Engineer: A tryptophan on a helix marks the binding site of our target, a glutathione S-transferase N-terminal domain-containing protein from Pectobacterium odoriferum.

The target sequence: MPKILGRTSSFNVQKVLWLCDELAIPFHREDWGEGYKSPQSPEFLALNPNAMIPVIQDEDFVMWESNAIIRYLTNAKDGA

The starting 84-residue minibinder: GNFPYYSITDDGELKLNAKSPLERILAMYEYFEEIERLYKSMTPEQRKKFKKESEKQLEEIAGLPKEERSKGMAKIVRDLLEIQ

A model of the two together, with the target as the first chain:
């Protein structure tokens, strides 16, 4: 089950959440960004050195950039 | 609707102009690309206004049932178009 790092008030995070809903992909989400855990923390920078949300963790696979993420999910999770 | 890829109903529902699940996903990509294009055309002042107005709506979308979220996204797109 993929984990999505990013606050729900982020437009780019919502793009990923909406795609998951359309594809019926179950996910976990953690609050990161303004008002929550900082993307500038070493923990987050280890996943995305650009300090930007969203980030997806899918088992050992880590990817950032919302447009890349939605294309990955479409191809890797087709009808999951 | 005003765009070839999607339409907004009178009750605020987003409808994707698609015949199949694959066509729905492609329509969503076109919708996201149009939003990004509009955002990139904005001045810094317009971007600040859009961000301020949209963040509350995005939080409210997160609290909605799955079937209601498209209405929230449609409203954000309408607000973005009005800023242009």
């Amino acid at each position: 089950m993929p984990k999505i790092l990013g606050r729900t008030s982020s437009f780019n995070v919502q793009k990923v959440l909406w795609l998951c809903d359309e594809l019926a992909i179950p996910f976990h989400r953690e609050d990161w960004g303004e008002g929550y855990k900082s993307p500038q923390s070493p923990e987050f920078l280890a996943l995305n050195p650009n300090a930007m949300i969203p980030v997806i963790q899918d088992e050992d696979f880590v990817m950032w950039e919302s447009n890349a993420i939605i294309r990955y999910l479409t191809n890797a999770k087709d009808g999951a | 609707g005003n765009f070839p890829y999607y339409s907004i109903t009178d009750d605020g529902e987003l409808k994707l102009n698609a015949k199949s699940p694959l066509e729905r996903i492609l329509a969503m990509y076109e919708y996201f690309e149009e939003i990004e294009r509009l955002y990139k055309s904005m001045t810094p002042e317009q971007r600040k206004k859009f961000k301020k107005e949209s963040e509350k709506q995005l939080e409210e979308i997160a609290g909605l049932p799955k079937e209601e979220r498209s209405k929230g996204m449609a409203k954000i797109v309408r607000d973005l178009l009005e800023i242009q």

Analyst: That tryptophan is Trp18. Every structure and effect here is computed, not measured. Each trial makes substitutions in the reference, the best binder so far.

Engineer: Could Leu22Arg with Glu33Asp give the binder a tighter hold?

Analyst: Yes, a tighter predicted hold, so this becomes the reference. Both sit in the binder's first helix. Position 22 has no steady contact either way, and the shorter Asp33 loses a salt bridge to the target's Arg71. Binder Leu58 picks up the target's Ser10, but the contacts hardly explain the gain.

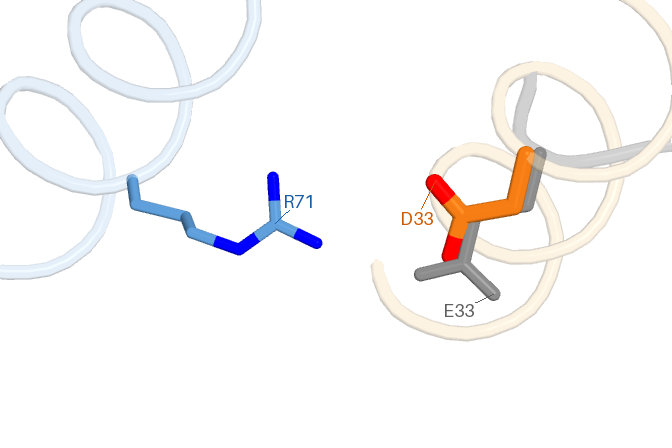
Glu33Asp beside Arg71, with the old side chain gray, the new one orange and target residues blue. These views use one predicted model apiece and draw its polar contacts as dashes; the text counts only contacts that most of the models share.

Engineer: Should Leu16Phe, Asp33Ser and Glu59Thr bind worse than the reference?

Analyst: Yes, worse in the prediction. Phe16, in a loop, now rests on the target's Trp18, but Ser33 makes no steady contact and Thr59, in the second helix, only grazes the target's Ser9. Removing two acids near the target's arginines may outweigh the added packing.

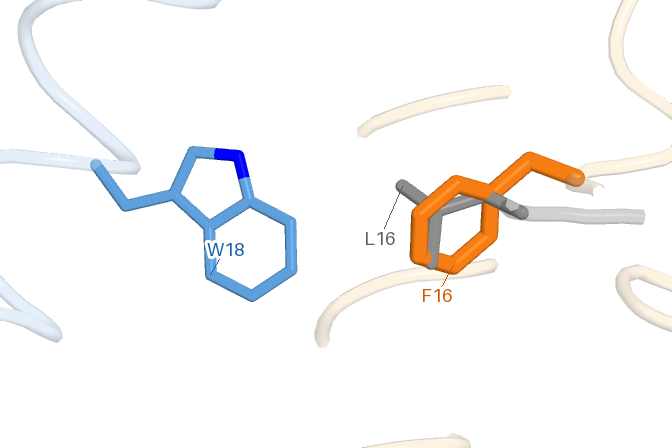
Leu16Phe beside the target's Trp18.

Engineer: True or false: Leu16Asn with Phe32Tyr changes binding very little.

Analyst: False; predicted binding deteriorates. Tyr32, in the first helix, keeps its packing and adds a hydrogen bond to the target's Lys15 backbone. However, Asn16 loses a faint contact with the target's Trp18, and binder Leu14 leaves that ring too. Added polarity may suit this greasy patch poorly.

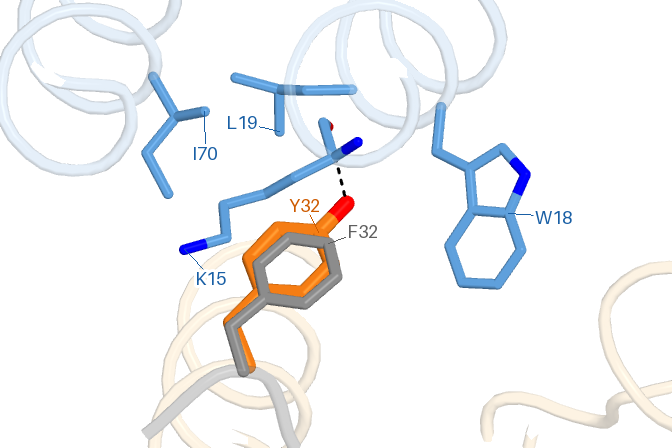
Phe32Tyr among the target's Lys15, Trp18, Leu19 and Ile70.

Engineer: Weaker or stronger with Met28Trp, Asp33Gln and Arg69Lys?

Analyst: Weaker, as modelled. Met28, in the first helix, covers the target's Trp18, Leu19 and Glu22, whereas bulky Trp28 reaches only Trp18. Gln33 just brushes the target's Asn67, and Lys69, in the third helix, loses the salt bridge to its Asp21. Either loss could matter.

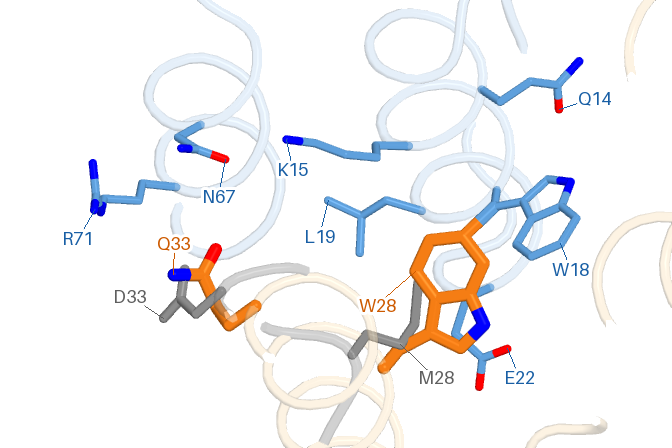
Met28Trp and Asp33Gln near the target's Trp18, Leu19, Glu22, Asn67 and Arg71.

Engineer: Is Leu16Val with Asp33Tyr better, worse or the same?

Analyst: Predicted to be worse. Both positions go from faint contact to nothing steady. Binder Leu14, Met28 and Tyr29 also lose packing against the target's Trp18, Glu22 and Arg71, respectively, suggesting an indirect cost.

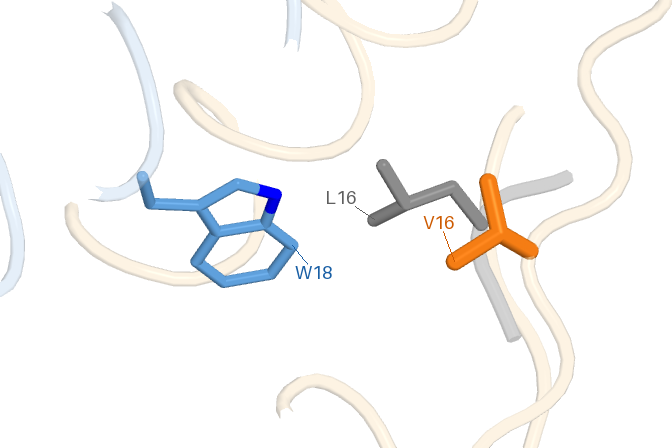
Leu16Val near the target's Trp18.

Engineer: Could Tyr29Leu, Glu36Val and Leu58Gln tighten the hold?

Analyst: No, the predicted hold is far looser. In the reference, Tyr29 hydrogen-bonds to the target's Thr74 and Ile70 backbone, Glu36 bonds to its Asn67, and Leu58 covers its Ser9 to Phe11 and Gln14. The variant has no reliable placement, so its contacts cannot be read.

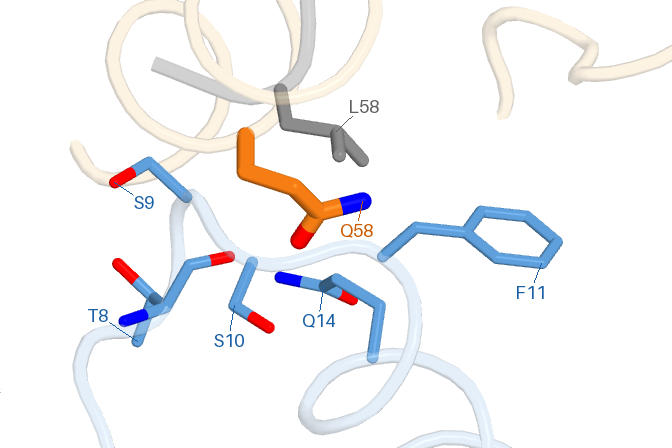
Leu58Gln, laid onto the earlier pose, near the target's Ser9, Ser10, Phe11 and Gln14.

Engineer: Should we expect worse binding from Arg24Ala, Phe32Asn and Glu59Ile?

Analyst: Yes, far worse is predicted, again with an uncertain pose. These replace a salt bridge to the target's Glu22, an aromatic ring against its Lys15, Trp18 and Ile70, and a contact with its Ser9. Small, polar asparagine is probably a poor stand-in for that ring.

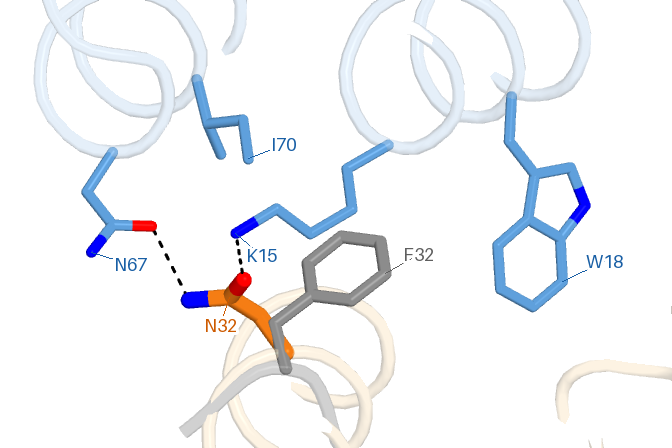
Phe32Asn with the target's Lys15, Trp18, Asn67 and Ile70.

Engineer: True or false: Tyr29Ile, Glu55Asp and Leu58Ser make little difference.

Analyst: False; predicted binding improves, and all three carry forward. Ile29 gives up tyrosine's hydrogen bonds but still packs against the target's Ile70. In the second helix, Asp55 keeps the salt bridge to the target's Arg7, no longer crowds its Glu34, and joins Ser58 in hydrogen-bonding to its Phe11 backbone. Short polar side chains may fit this edge well. Binder Asp33 also pairs with the target's Arg71.

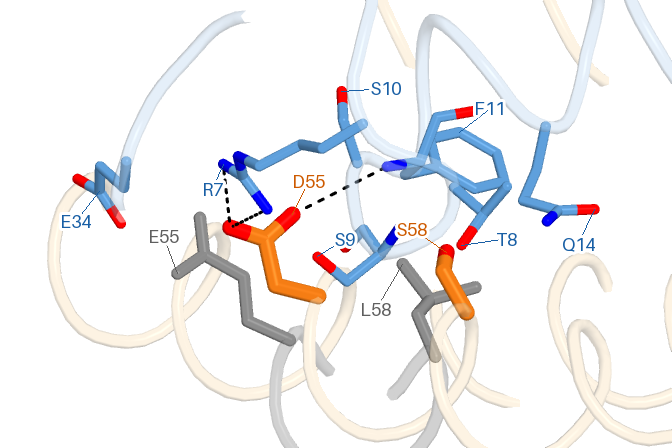
Leu58Ser and Glu55Asp near the target's Arg7, Ser9, Phe11, Gln14 and Glu34.

Engineer: Weaker or stronger with Met28Leu and Glu36Asp?

Analyst: Much weaker, by prediction. Leu28 adds the target's Leu19 to its Trp18 contact, while Asp36, also in the first helix, loses the hydrogen bond to the target's Asn67. Binder Ile25 slips off Trp18 and Phe32 off the target's Phe11, so the branched leucine may disturb its neighbors.

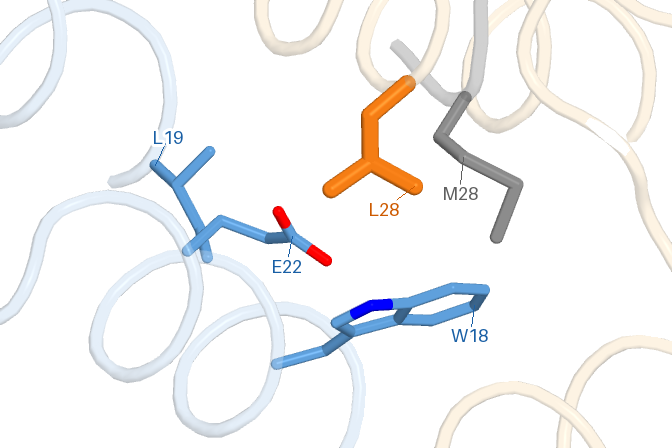
Met28Leu beside the target's Trp18, Leu19 and Glu22.

Engineer: Better, worse or the same with Ile29Val, Phe32Met and Ile61His?

Analyst: Far worse in the model, with a different pose. Val29 trades the target's Ile70 for Arg71, Met32 trades its Phe11 for Leu19, and His61, in the second helix, leaves its Gln14 to bond with Asp21. With the whole binder moved, blame is hard to place.

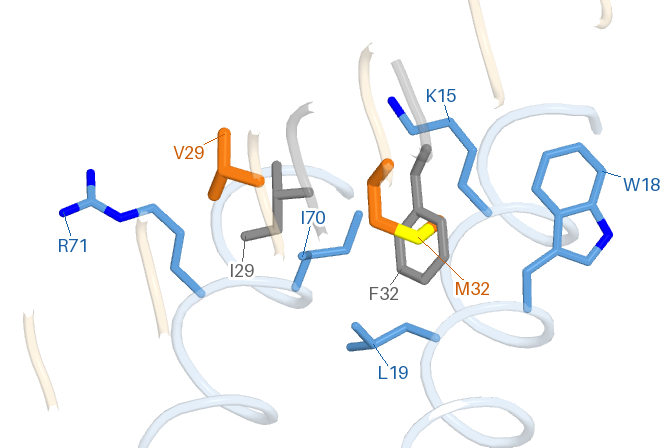
Phe32Met and Ile29Val, with the old binder laid onto the new pose, near the target's Trp18, Leu19, Ile70 and Arg71.

Engineer: Could Ser58Ile with Glu59Ile strengthen the hold?

Analyst: No, a much looser hold is expected. Both isoleucines pack against the target's Ser9, but position 58 loses its contact with the target's Gln14 and its bond to the Phe11 backbone. Two greasy, branched side chains seem ill-suited to this polar loop.

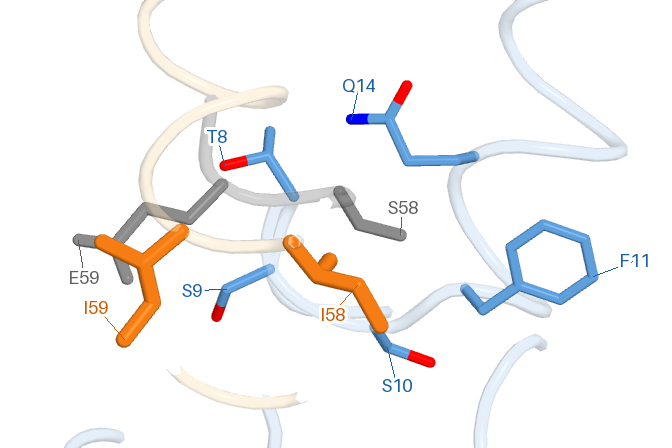
Ser58Ile and Glu59Ile along the target's Ser9, Ser10, Phe11 and Gln14.

Engineer: Should Glu13Asp, Glu36Asp and Lys66Val bind worse?

Analyst: No, they are predicted to bind better, and this is the new reference. Position 13, on a strand, makes no steady contact. Asp36 loses the bond to the target's Asn67 and stays near its like-charged Glu65. Val66, in the third helix, touches the target's Asp21 as lysine does. These contacts leave the gain unexplained, though Glu36Asp appearing here makes Met28Leu the likelier culprit in their earlier pairing.

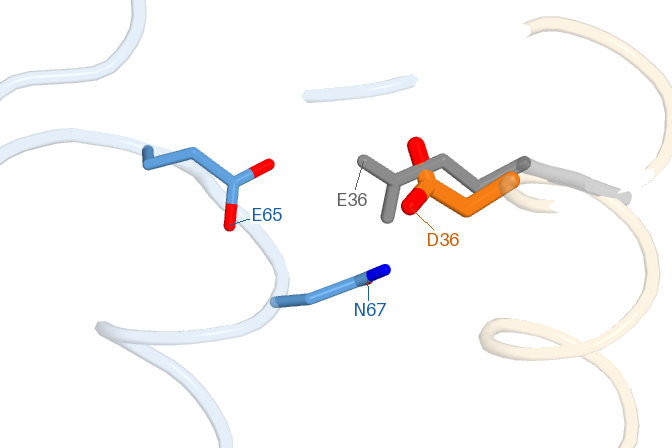
Glu36Asp near the target's Glu65 and Asn67.

Engineer: True or false: Met28Ile, Val66Lys and Ser70Ala barely alter binding.

Analyst: False; modelled binding deteriorates sharply. Ile28 adds the target's Glu22 to its Trp18 contact, and Lys66 stays on the target's Asp21. Ala70, in the third helix, swaps serine's hydrogen bond to Glu22 for packing on Trp18. Binder Ile25 leaves Trp18, as it does alongside Leu28, again hinting that flexible methionine fits best.

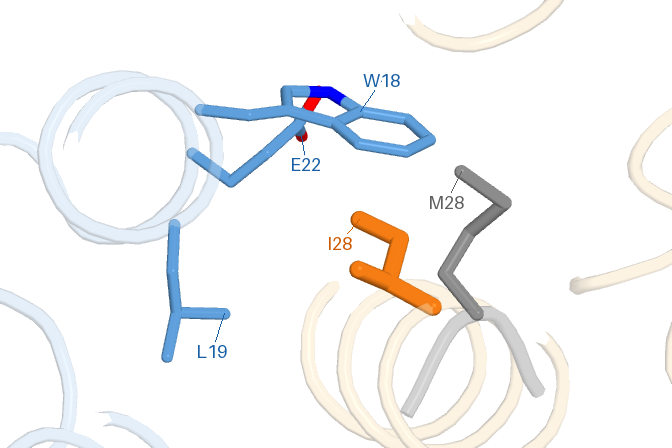
Met28Ile beside the target's Trp18, Leu19 and Glu22.

Engineer: Weaker or stronger with Asp36Asn, Arg69His and Ser70His?

Analyst: Far weaker, as predicted. Asn36 removes the like charge near the target's Glu65, but His69 loses the salt bridge to its Asp21, and His70 leaves its Glu22 for Trp18. Binder Asp55 also loses both polar links. The lost pairings probably outweigh any relief.

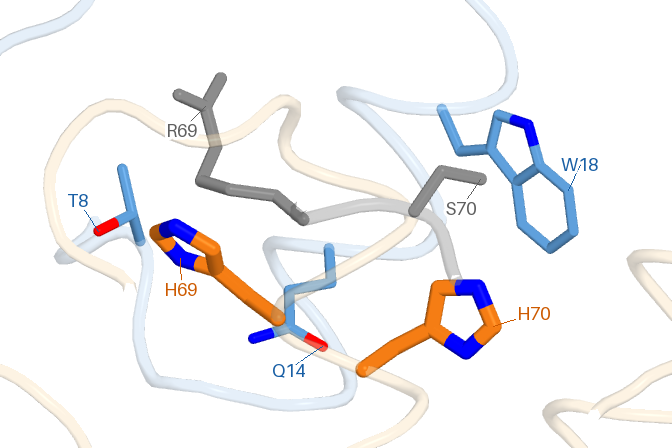
Ser70His and Arg69His, with the old binder laid onto the new pose, near the target's Thr8, Gln14 and Trp18.

Engineer: Is the variant with Asp55Asn, Glu59Pro and Ser70Trp better, worse or the same?

Analyst: Far worse, computationally, and the pose shifts. Trp70 spreads over the target's Phe11, Gln14, Lys15 and Trp18, but loses the bond to Glu22. Neutral Asn55 gives up the target's Arg7 and Phe11 backbone links, and Pro59 leaves its Ser9 and may strain the helix. The added bulk apparently cannot compensate.

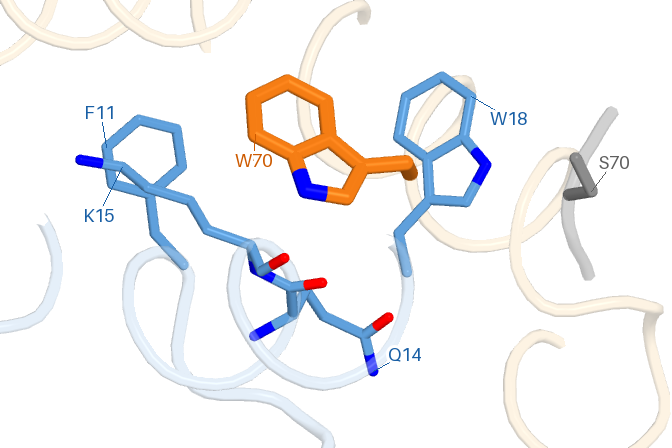
Ser70Trp, with the old binder laid onto the new pose, against the target's Phe11, Gln14, Lys15 and Trp18.

Engineer: Could Arg69Lys with Ser70Ala give a tighter hold?

Analyst: No, a looser one is predicted. Lys69 keeps the salt bridge to the target's Asp21 and adds Trp18 packing, but Ala70 cannot hydrogen-bond to its Glu22. Every replacement of Ser70 loses that bond, suggesting the hydroxyl matters.

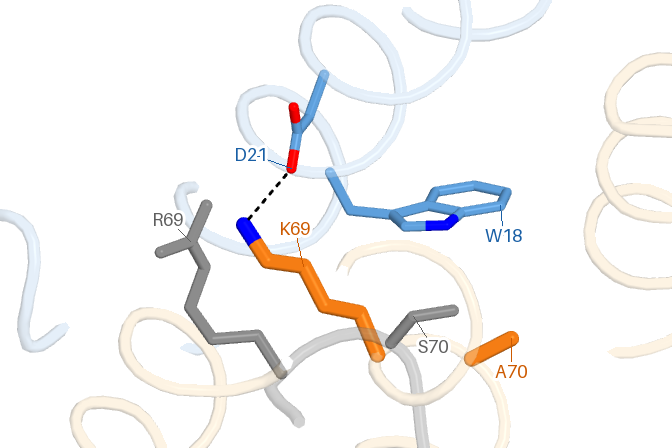
Arg69Lys and Ser70Ala, with the old binder laid onto the new pose, near the target's Trp18 and Asp21.

Engineer: Should Arg24Glu, Ile29Leu and Ser54Asn bind worse than the reference?

Analyst: Yes, much worse by prediction. Glu24, in the first helix, puts a like charge beside the target's Glu22 in place of a salt bridge, the likeliest cost. Leu29 adds the target's Arg71 to its Ile70 contact. Asn54 stays on the target's Phe11, though neighboring Asp55 loses its backbone bond there.

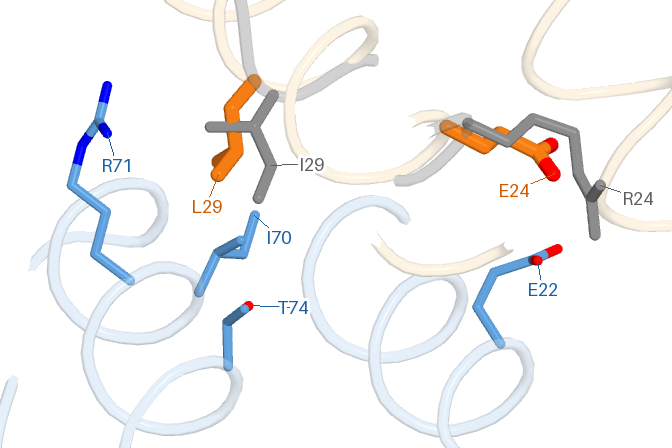
Ile29Leu and Arg24Glu near the target's Glu22, Ile70, Arg71 and Thr74.

Engineer: True or false: Phe32Leu, Met42Leu and Val66Lys leave binding much the same.

Analyst: False; expected binding deteriorates. Position 42, in a loop, has no steady contact, and position 66 still touches the target's Asp21. Leu32 keeps the target's Lys15 and Trp18 but loses Ile70, suggesting it is too small to span them.

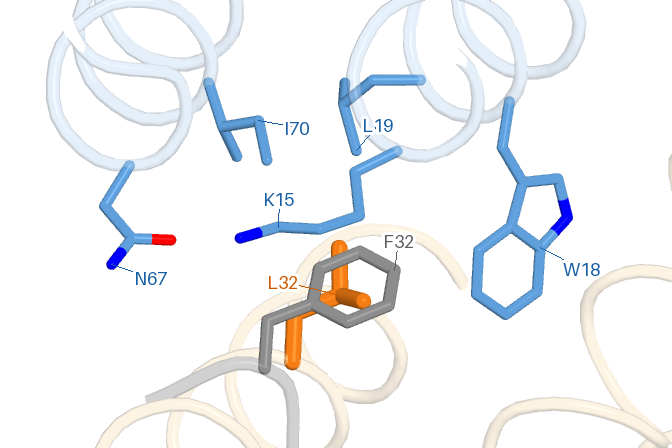
Phe32Leu among the target's Lys15, Trp18, Leu19 and Ile70.

Engineer: Weaker or stronger with Phe32Leu and Ser54Val?

Analyst: Far weaker in the prediction. Leu32 now keeps only the target's Trp18. Val54 touches the target's Phe11 as serine does, but binder Leu80 loses that ring and Ile25 loses Trp18. Valine may compound the poorer packing.

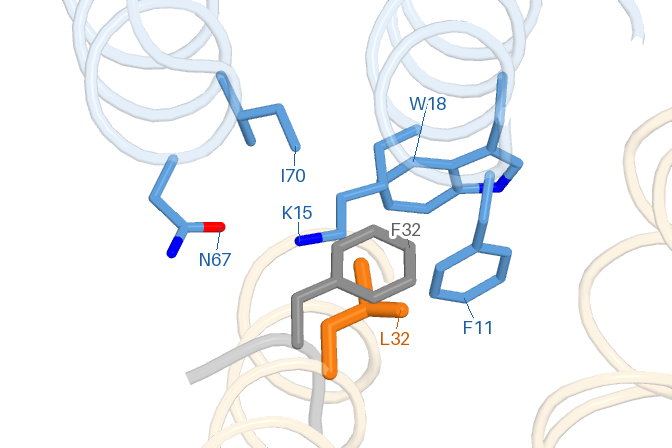
Phe32Leu near the target's Phe11, Lys15, Trp18 and Ile70.

Engineer: Which design is best overall?

Analyst: The one combining Glu13Asp, Leu22Arg, Tyr29Ile, Glu33Asp, Glu36Asp, Glu55Asp, Leu58Ser and Lys66Val. It is predicted to bind far better than the start, with a confidently modelled interface.

Its sequence: GNFPYYSITDDGDLKLNAKSPRERILAMIEYFDEIDRLYKSMTPEQRKKFKKESDKQSEEIAGLPVEERSKGMAKIVRDLLEIQ

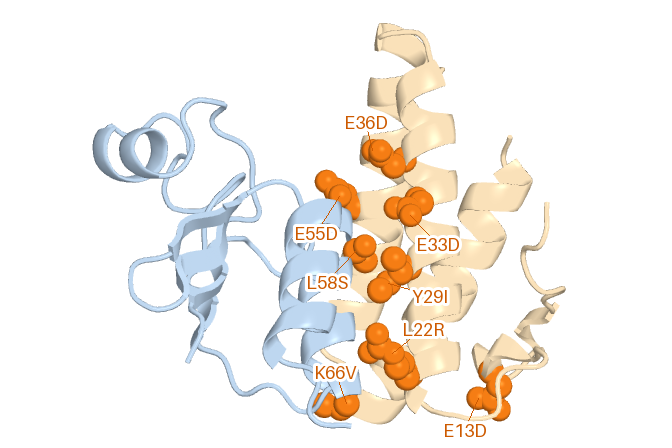
The final complex, with the target pale blue, the binder pale orange and changed side chains as orange spheres.

Engineer: What does this target want from a binder?

Analyst: Substitutions come in groups, so individual credit is inferred. The predictions favor a hydrophobic center: binder Ile25, Met28, Phe32 and Met73 around the target's Trp18, Ile29 on its Ile70, and Ile35, Ile76 and Leu80 on its Phe11.

Around that, they favor complementary charges, with binder Arg22, Arg24 and Arg69 facing the target's Asp78, Glu22 and Asp21, and binder Asp33 and Asp55 facing its Arg71 and Arg7. Small serines suit binder positions 54, 58 and 70.

They disfavor replacing the binder's Met28 or Phe32, placing an acid at 24, removing the charge at 55, putting isoleucines at 58 and 59, or trading Ser70's hydrogen bond for bulk.